User: How can a nanobody cover exposed hydrophobic side chains on a set of strands while accommodating the acidic residues around them? That is the problem at this site on a bacterial DUF4926 domain-containing protein.

Target: MRSQVSFTLFDVVTLKVDIPEEKLLRGMQGVVIDIYETPEKAYEVEFCDDEGKTISQLALLPDQVG

Starting nanobody: QVQLQESGGGLVQAGGSLRLSCAASGRVGKFLAMGWYRQAPGKEREFVATITRRDKIYYADSVKGRFTISRDNAKNTVYLQMNSLKPEDTAVYYCAALYLVPVEGGGGQFETKTYWGQGTQVTVSS

Co-folded model of the target and the binder:
Amino acid sequence: MRSQVSFTLFDVVTLKVDIPEEKLLRGMQGVVIDIYETPEKAYEVEFCDDEGKTISQLALLPDQVG
Amino acid sequence: QVQLQESGGGLVQAGGSLRLSCAASGRVGKFLAMGWYRQAPGKEREFVATITRRDKIYYADSVKGRFTISRDNAKNTVYLQMNSLKPEDTAVYYCAALYLVPVEGGGGQFETKTYWGQGTQVTVSS
């Protein structure tokens, strides 16, 4: 399923892009903690370090995660 | 491991109210959410309500406006206030808790894991 992949609440997702201002690199894993449908589809994702501590939380577009 | 203890089920007449409680004990990772599912005889288990660690709340359409989920942060306990009960609400209600846990030997990899209570019977007579 290519451009129409959809995630559900509490899916573990992998970042597809670097976001240096949030200290996030491609390949890091986060968990979907909210889903927005309007004005456009987006996922609120929380990223954690190896100890489970929150690194950053932000809204990401579907093609920014996999 | 996490253990969930449900209470508050019982028999009630249509239009009545019940309040369910679910207390979580133990720890196994990062807490994500707690909520309620229900299963009527011969039916699939269905989502009822959830409250997340950030206090976001979600309800199934069938219970919106009648049921209220809440949480006591200090004790890892969730409550489900069920008002205006209907015979169709008759089911075993299961508490569920969702955690983010490290994959064993995974080096920064995580998975989600759901823990379930034993269920509490709610019976709504007409």
């Amino acid at each position: 399923m290519r451009s129409q992949v959809s995630f559900t609440l509490f899916d573990v997702v992998t970042l597809k892009v670097d976001i240096p201002e949030e200290k996030l690199l491609r390949g890091m894993q986060g968990v979907v903690i909210d889903i927005y449908e309007t004005p456009e589809k987006a996922y609120e994702v929380e990223f954690c370090d190896d100890e489970g501590k929150t690194i950053s939380q932000l809204a990401l577009l579907p093609d920014q995660v996999g | 491991q996490v253990q969930l203890q449900e209470s508050g089920g019982g028999l009630v007449q249509a239009g009545g109210s019940l309040r369910l409680s679910c207390a979580a004990s133990g720890r196994v990772g990062k807490f994500l959410a707690m909520g309620w599912y229900r299963q009527a005889p011969g039916k699939e288990r269905e989502f009822v309500a959830t409250i997340t660690r950030r206090d976001k709340i979600y309800y199934a359409d069938s219970v919106k406006g009648r049921f209220t989920i809440s949480r006591d942060n200090a004790k890892n306990t969730v409550y489900l206030q069920m008002n205006s009960l209907k015979p169709e609400d008759t089911a075993v209600y299961y508490c569920a808790a969702l955690y983010l846990v490290p994959v064993e030997g995974g080096g920064g990899q995580f998975e989600t894991k759901t823990y379930w209570g034993q269920g509490t019977q709610v019976t709504v007579s007409s």

Reply: All structures and binding changes here are computed, and none is confirmed by experiment. Numbering runs sequentially along each chain, not by an antibody scheme.

In the starting design, our initial lead, binder L32, A33, T52 and L98 surround target F10, while binder L32 and L100 touch target V31. Binder K30 and R53 form salt bridges with target E46, and binder K56 pairs with target D34.

User: Does R54Y with F110N increase binding, decrease it or leave it unchanged?

Reply: Predicted binding decreases. In the current lead, binder R54 rests against target I33, and binder F110 makes a backbone hydrogen bond to target Q29. This candidate has no reliable modelled position, so its contacts cannot explain the loss.

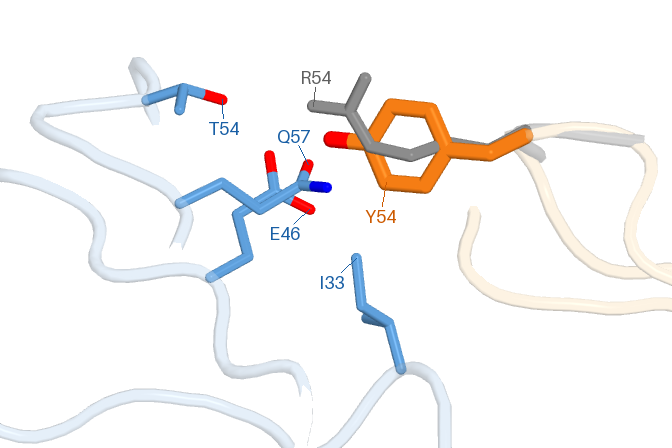
R54Y overlaid on the lead's pose near target I33 and E46, with the old side chain gray, the new orange and target residues blue. Only one of the repeated predictions is pictured each time, with dashes for its possible hydrogen bonds; the text goes by what most predictions agree on, which may be fewer bonds.

User: Would L98Y, L100Y and T112D hurt how the binder sticks?

Reply: Yes, they are predicted to hurt. The leucines cover target F10 and V31, while binder T112 grazes target F10 and V12. Polar groups may suit this greasy patch poorly, but the new arrangement is uncertain.

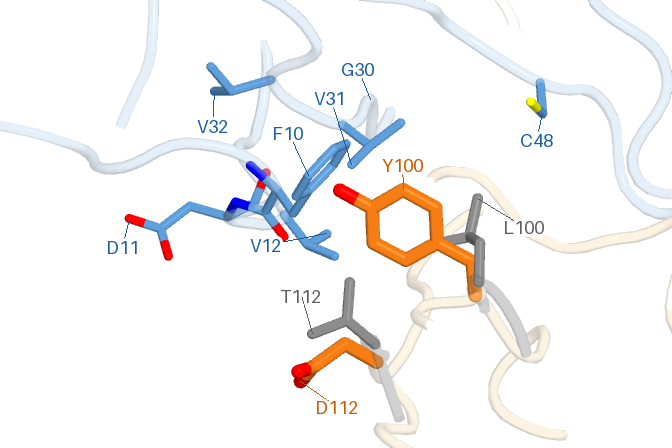
L100Y and T112D overlaid on the lead's pose near target F10, V12 and V31.

User: A33V would impair recognition of the target. True?

Reply: Not true; predicted recognition stays about steady, and the lead is unchanged. Valine touches target F10 as alanine does, although binder Y58 loses contact with target L9.

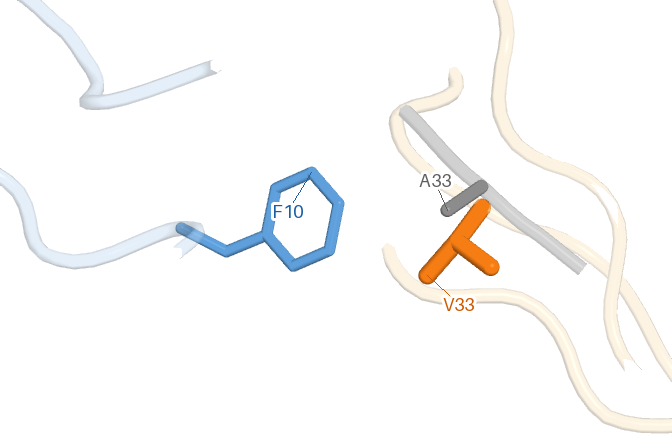
A33V beside target F10.

User: How would you describe the impact of L32N?

Reply: Negative, the prediction suggests. Leucine lies against target F10 and V31, whereas the asparagine candidate cannot be placed confidently. The two side chains are similar in size, so hydrophobic character probably matters here.

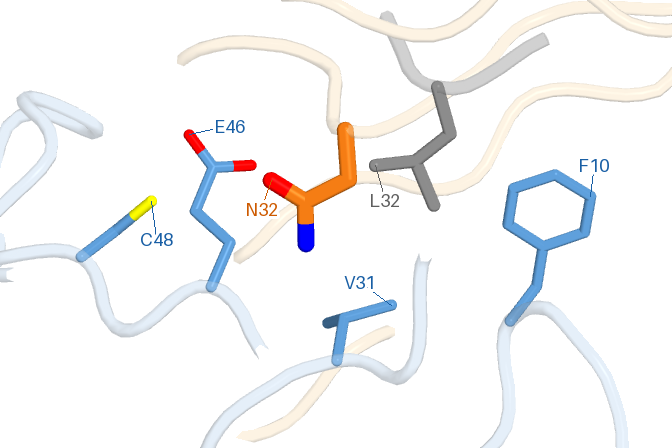
L32N near target F10 and V31.

User: Classify the combined effect of T52V, R54Q and Q109Y on binding.

Reply: Decreased, by prediction. The original residues touch target F10, touch target I33 and hydrogen-bond to target Q29, respectively. No dependable complex emerges, and no single mutation can take the blame.

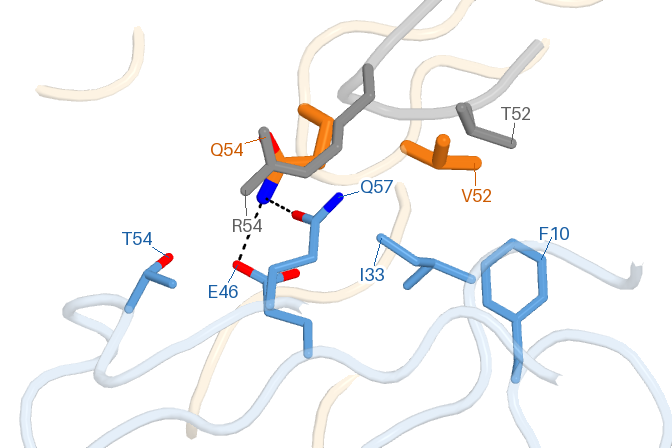
R54Q and T52V near target F10 and I33.

User: Would T52L alone hurt?

Reply: Yes, weaker binding is expected. Threonine sits against target F10, and leucine's contacts are unresolved. The larger side chain may not fit, however well its chemistry suits an aromatic ring.

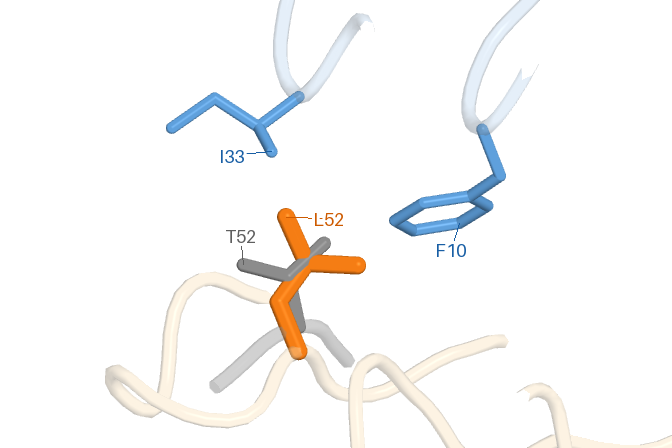
T52L near target F10 and I33.

User: R53T with G107S would impair recognition. True?

Reply: Not true; predicted recognition improves, making this the current lead. Binder position 53 gives up its salt bridge to target E46, and binder K30 loses a hydrogen bond to the backbone of target G52. Neither new residue holds a steady contact, so the contacts do not explain the gain.

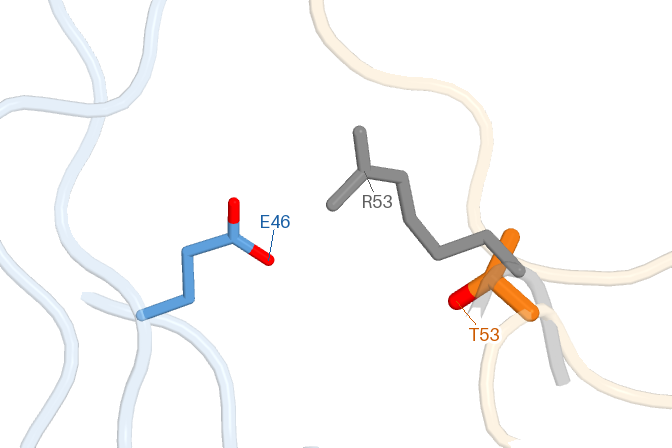
R53T near target E46.

User: What impact do L32P and T52F have together?

Reply: A strongly negative one, as computed. Both original residues flank target F10, and the candidate finds no convincing position. Proline may distort CDR1, or phenylalanine may crowd the site.

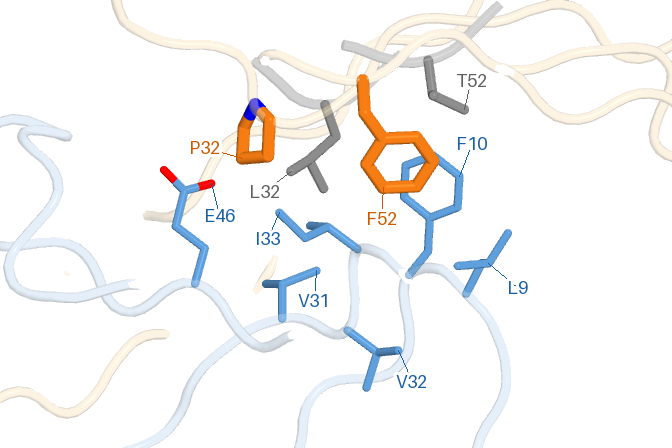
T52F and L32P near target F10, V31 and I33.

User: How do you classify the effect of L100F?

Reply: Predicted binding increases greatly, and this becomes the current lead. Leucine at this CDR3 position packs only against target V31, whereas phenylalanine spans target V12, G30, V31 and C48. Its flat ring probably buries more nonpolar surface, using the room above the glycine.

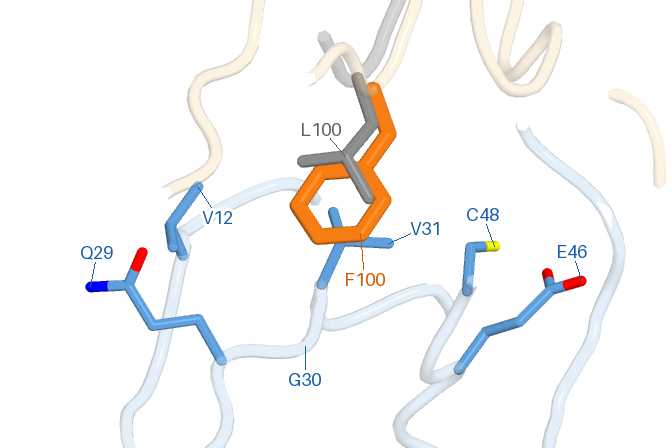
L100F against target V12, G30, V31 and C48.

User: Would F31L, G105P and S107G hurt?

Reply: No, they are predicted to help, and all carry forward, restoring glycine at 107. Binder positions 31 and 107 have no lasting contact before or after, and P105 only brushes target D50. However, binder G106 gains a backbone hydrogen bond to that aspartate, and binder F110 settles against target Q29. Binder K30 and R54 lose some contacts. Proline may steady CDR3, though its contribution is not isolated.

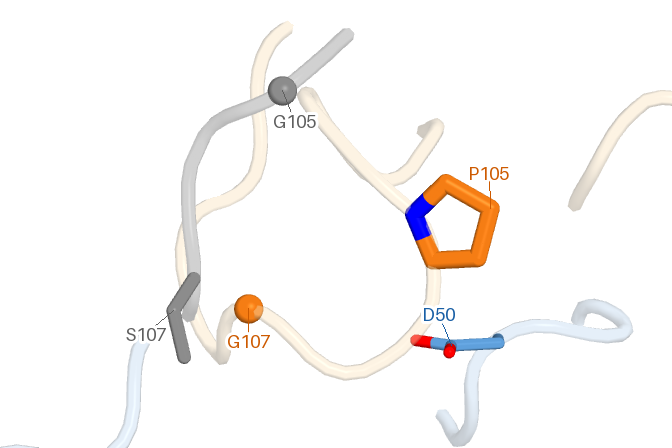
G105P and S107G near target D50, with the old binder overlaid on the new pose.

User: G29R with F100N would impair recognition. True?

Reply: True, predicted recognition suffers badly. Binder position 29 only skims the target either way, but N100 keeps just target V31 from the ring's footprint. Binder K30 also loses its hydrogen bond to target T54, and binder F110 its packing against target Q29. Lost hydrophobic coverage is a plausible cause, though G29R could contribute.

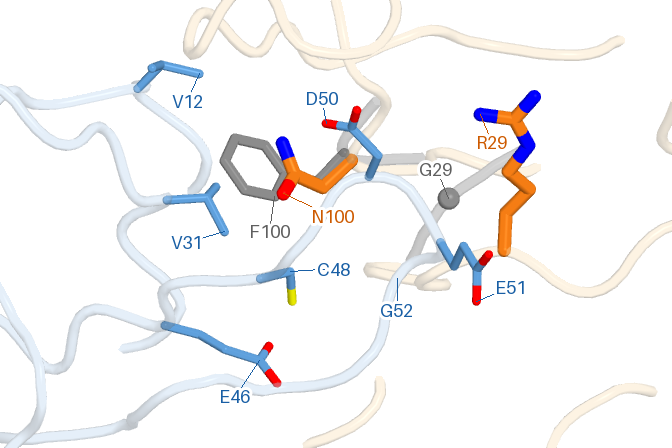
F100N and G29R near target V12, V31, C48 and D50.

User: How would you describe the impact of F110R?

Reply: Negative, according to the prediction. Arginine keeps the contacts with target Q29, adding a salt bridge to target D50 and a hydrogen bond to the backbone of target C48, but loses packing against target D49. The new polar bonds may not repay the cost of shedding water.

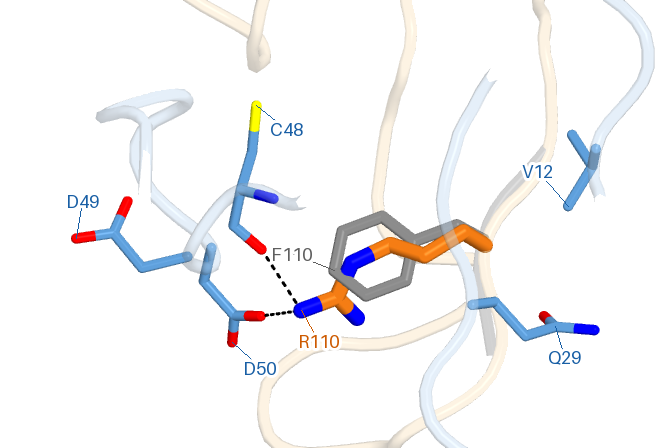
F110R beside target Q29, C48, D49 and D50.

User: Classify the effect of L32F with F110L.

Reply: Sharply decreased binding is predicted. In the current lead, binder L32 meets target F10 and V31, and binder F110 meets target Q29 and D49. Crowding at 32 or reduced coverage at 110 is possible, but the candidate's placement is too uncertain to tell.

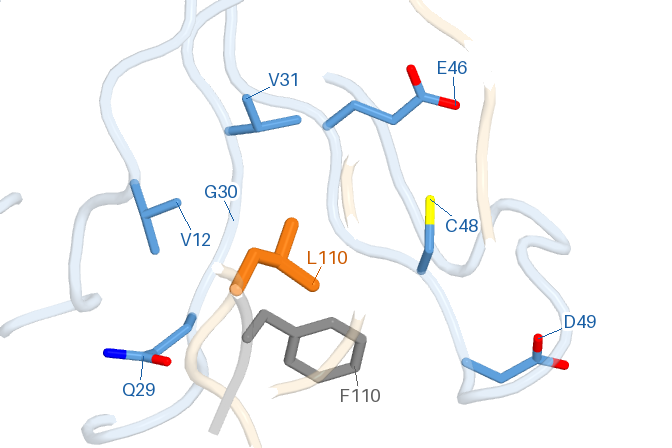
F110L overlaid on the lead's pose near target Q29 and D49.

User: Would R54L weaken the binder's grip?

Reply: No, little effect is predicted, and the current lead stays. Leucine still touches target I33 and trades the salt bridge with target D34 for packing, while binder K30 gains packing against target E46. The charge at 54 appears dispensable.

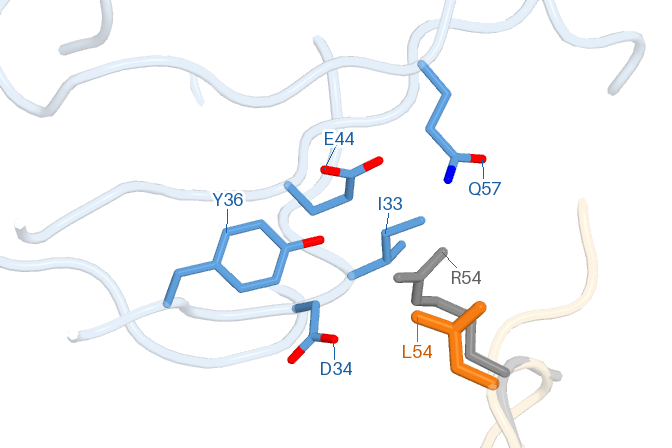
R54L beside target I33 and D34.

User: A33L with F100W would impair recognition. True?

Reply: True, and the predicted loss is large. Binder L33 still touches target F10, while tryptophan gains target Q29 but loses target C48. Binder Y58 and F110 stop packing against target L9 and Q29, respectively. Extra bulk at either mutated position may displace the interface.

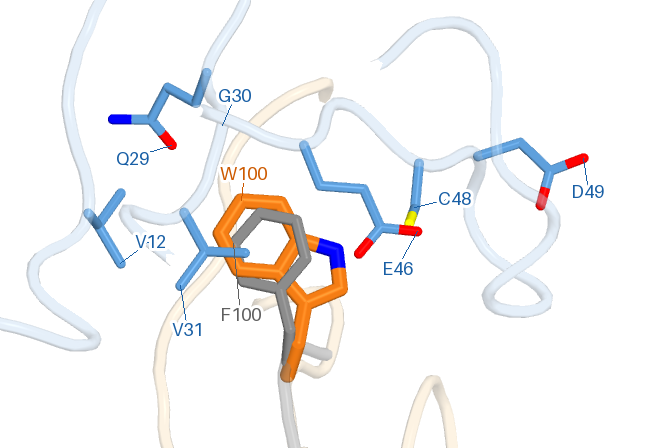
F100W near target V12, Q29, V31 and C48.

User: What is the impact of K30R?

Reply: Negligible, as modelled, so lysine stays. Arginine preserves the salt bridge to target E46 and the packing against target C48 and G52, which may be enough. The hydrogen bond to target T54 disappears, as does binder Y58's contact with target L9.

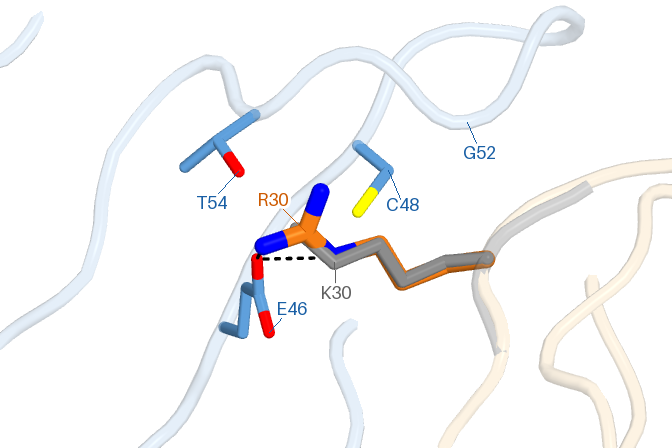
K30R near target E46, C48, G52 and T54.

User: Does R54K with F110M increase binding, decrease it or leave it unchanged?

Reply: Computed binding decreases. Lysine lacks arginine's salt bridge to target D34 and scarcely reaches target I33. Methionine holds target Q29 but loses target D49. Since R54L is tolerated without that bridge, reduced packing seems the likelier cause.

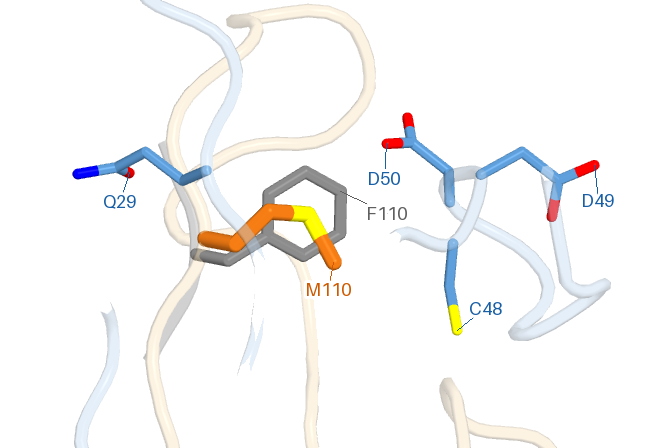
F110M near target Q29 and D49.

User: Which candidate ranks best overall?

Reply: The one carrying F31L, R53T, L100F and G105P. It is predicted to bind far better than the start, with a confidently modelled interface.

Its sequence: QVQLQESGGGLVQAGGSLRLSCAASGRVGKLLAMGWYRQAPGKEREFVATITTRDKIYYADSVKGRFTISRDNAKNTVYLQMNSLKPEDTAVYYCAALYFVPVEPGGGQFETKTYWGQGTQVTVSS

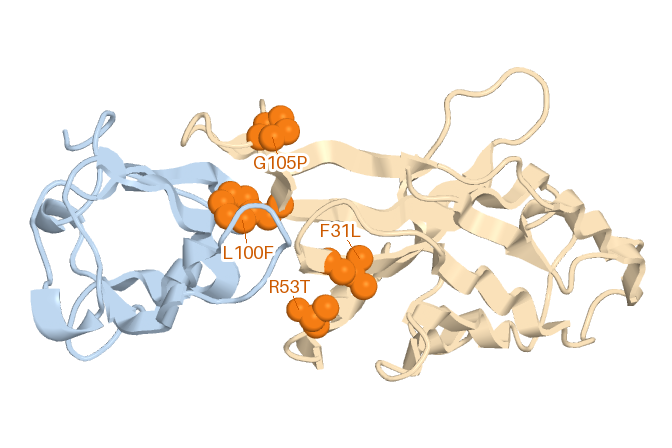
The final complex, with the target pale blue, the binder pale orange and side chains that differ from the start as orange spheres.

User: What does this target want from a binder?

Reply: The predictions favor closely fitted hydrophobic coverage. The clearest case is phenylalanine at binder 100, across target V12, G30, V31 and C48. Around target F10, they favor binder leucines at 32 and 98, threonine at 52, and a small residue, alanine or valine, at 33.

At the rim, they favor lysine or arginine at binder 30 facing target E46, arginine or leucine at binder 54 against target I33, and phenylalanine at binder 110 over target Q29 and D49. The best candidate also pairs binder K56 with target D34, and the backbone of binder G106 with target D50.

They disfavor asparagine at binder 32, leucine at 52 and arginine at 110. Polar or larger replacements for binder F100 also look risky, though those appear only alongside other mutations. Despite the acidic rim, an extra salt bridge does not guarantee better predicted binding, especially when it costs packing.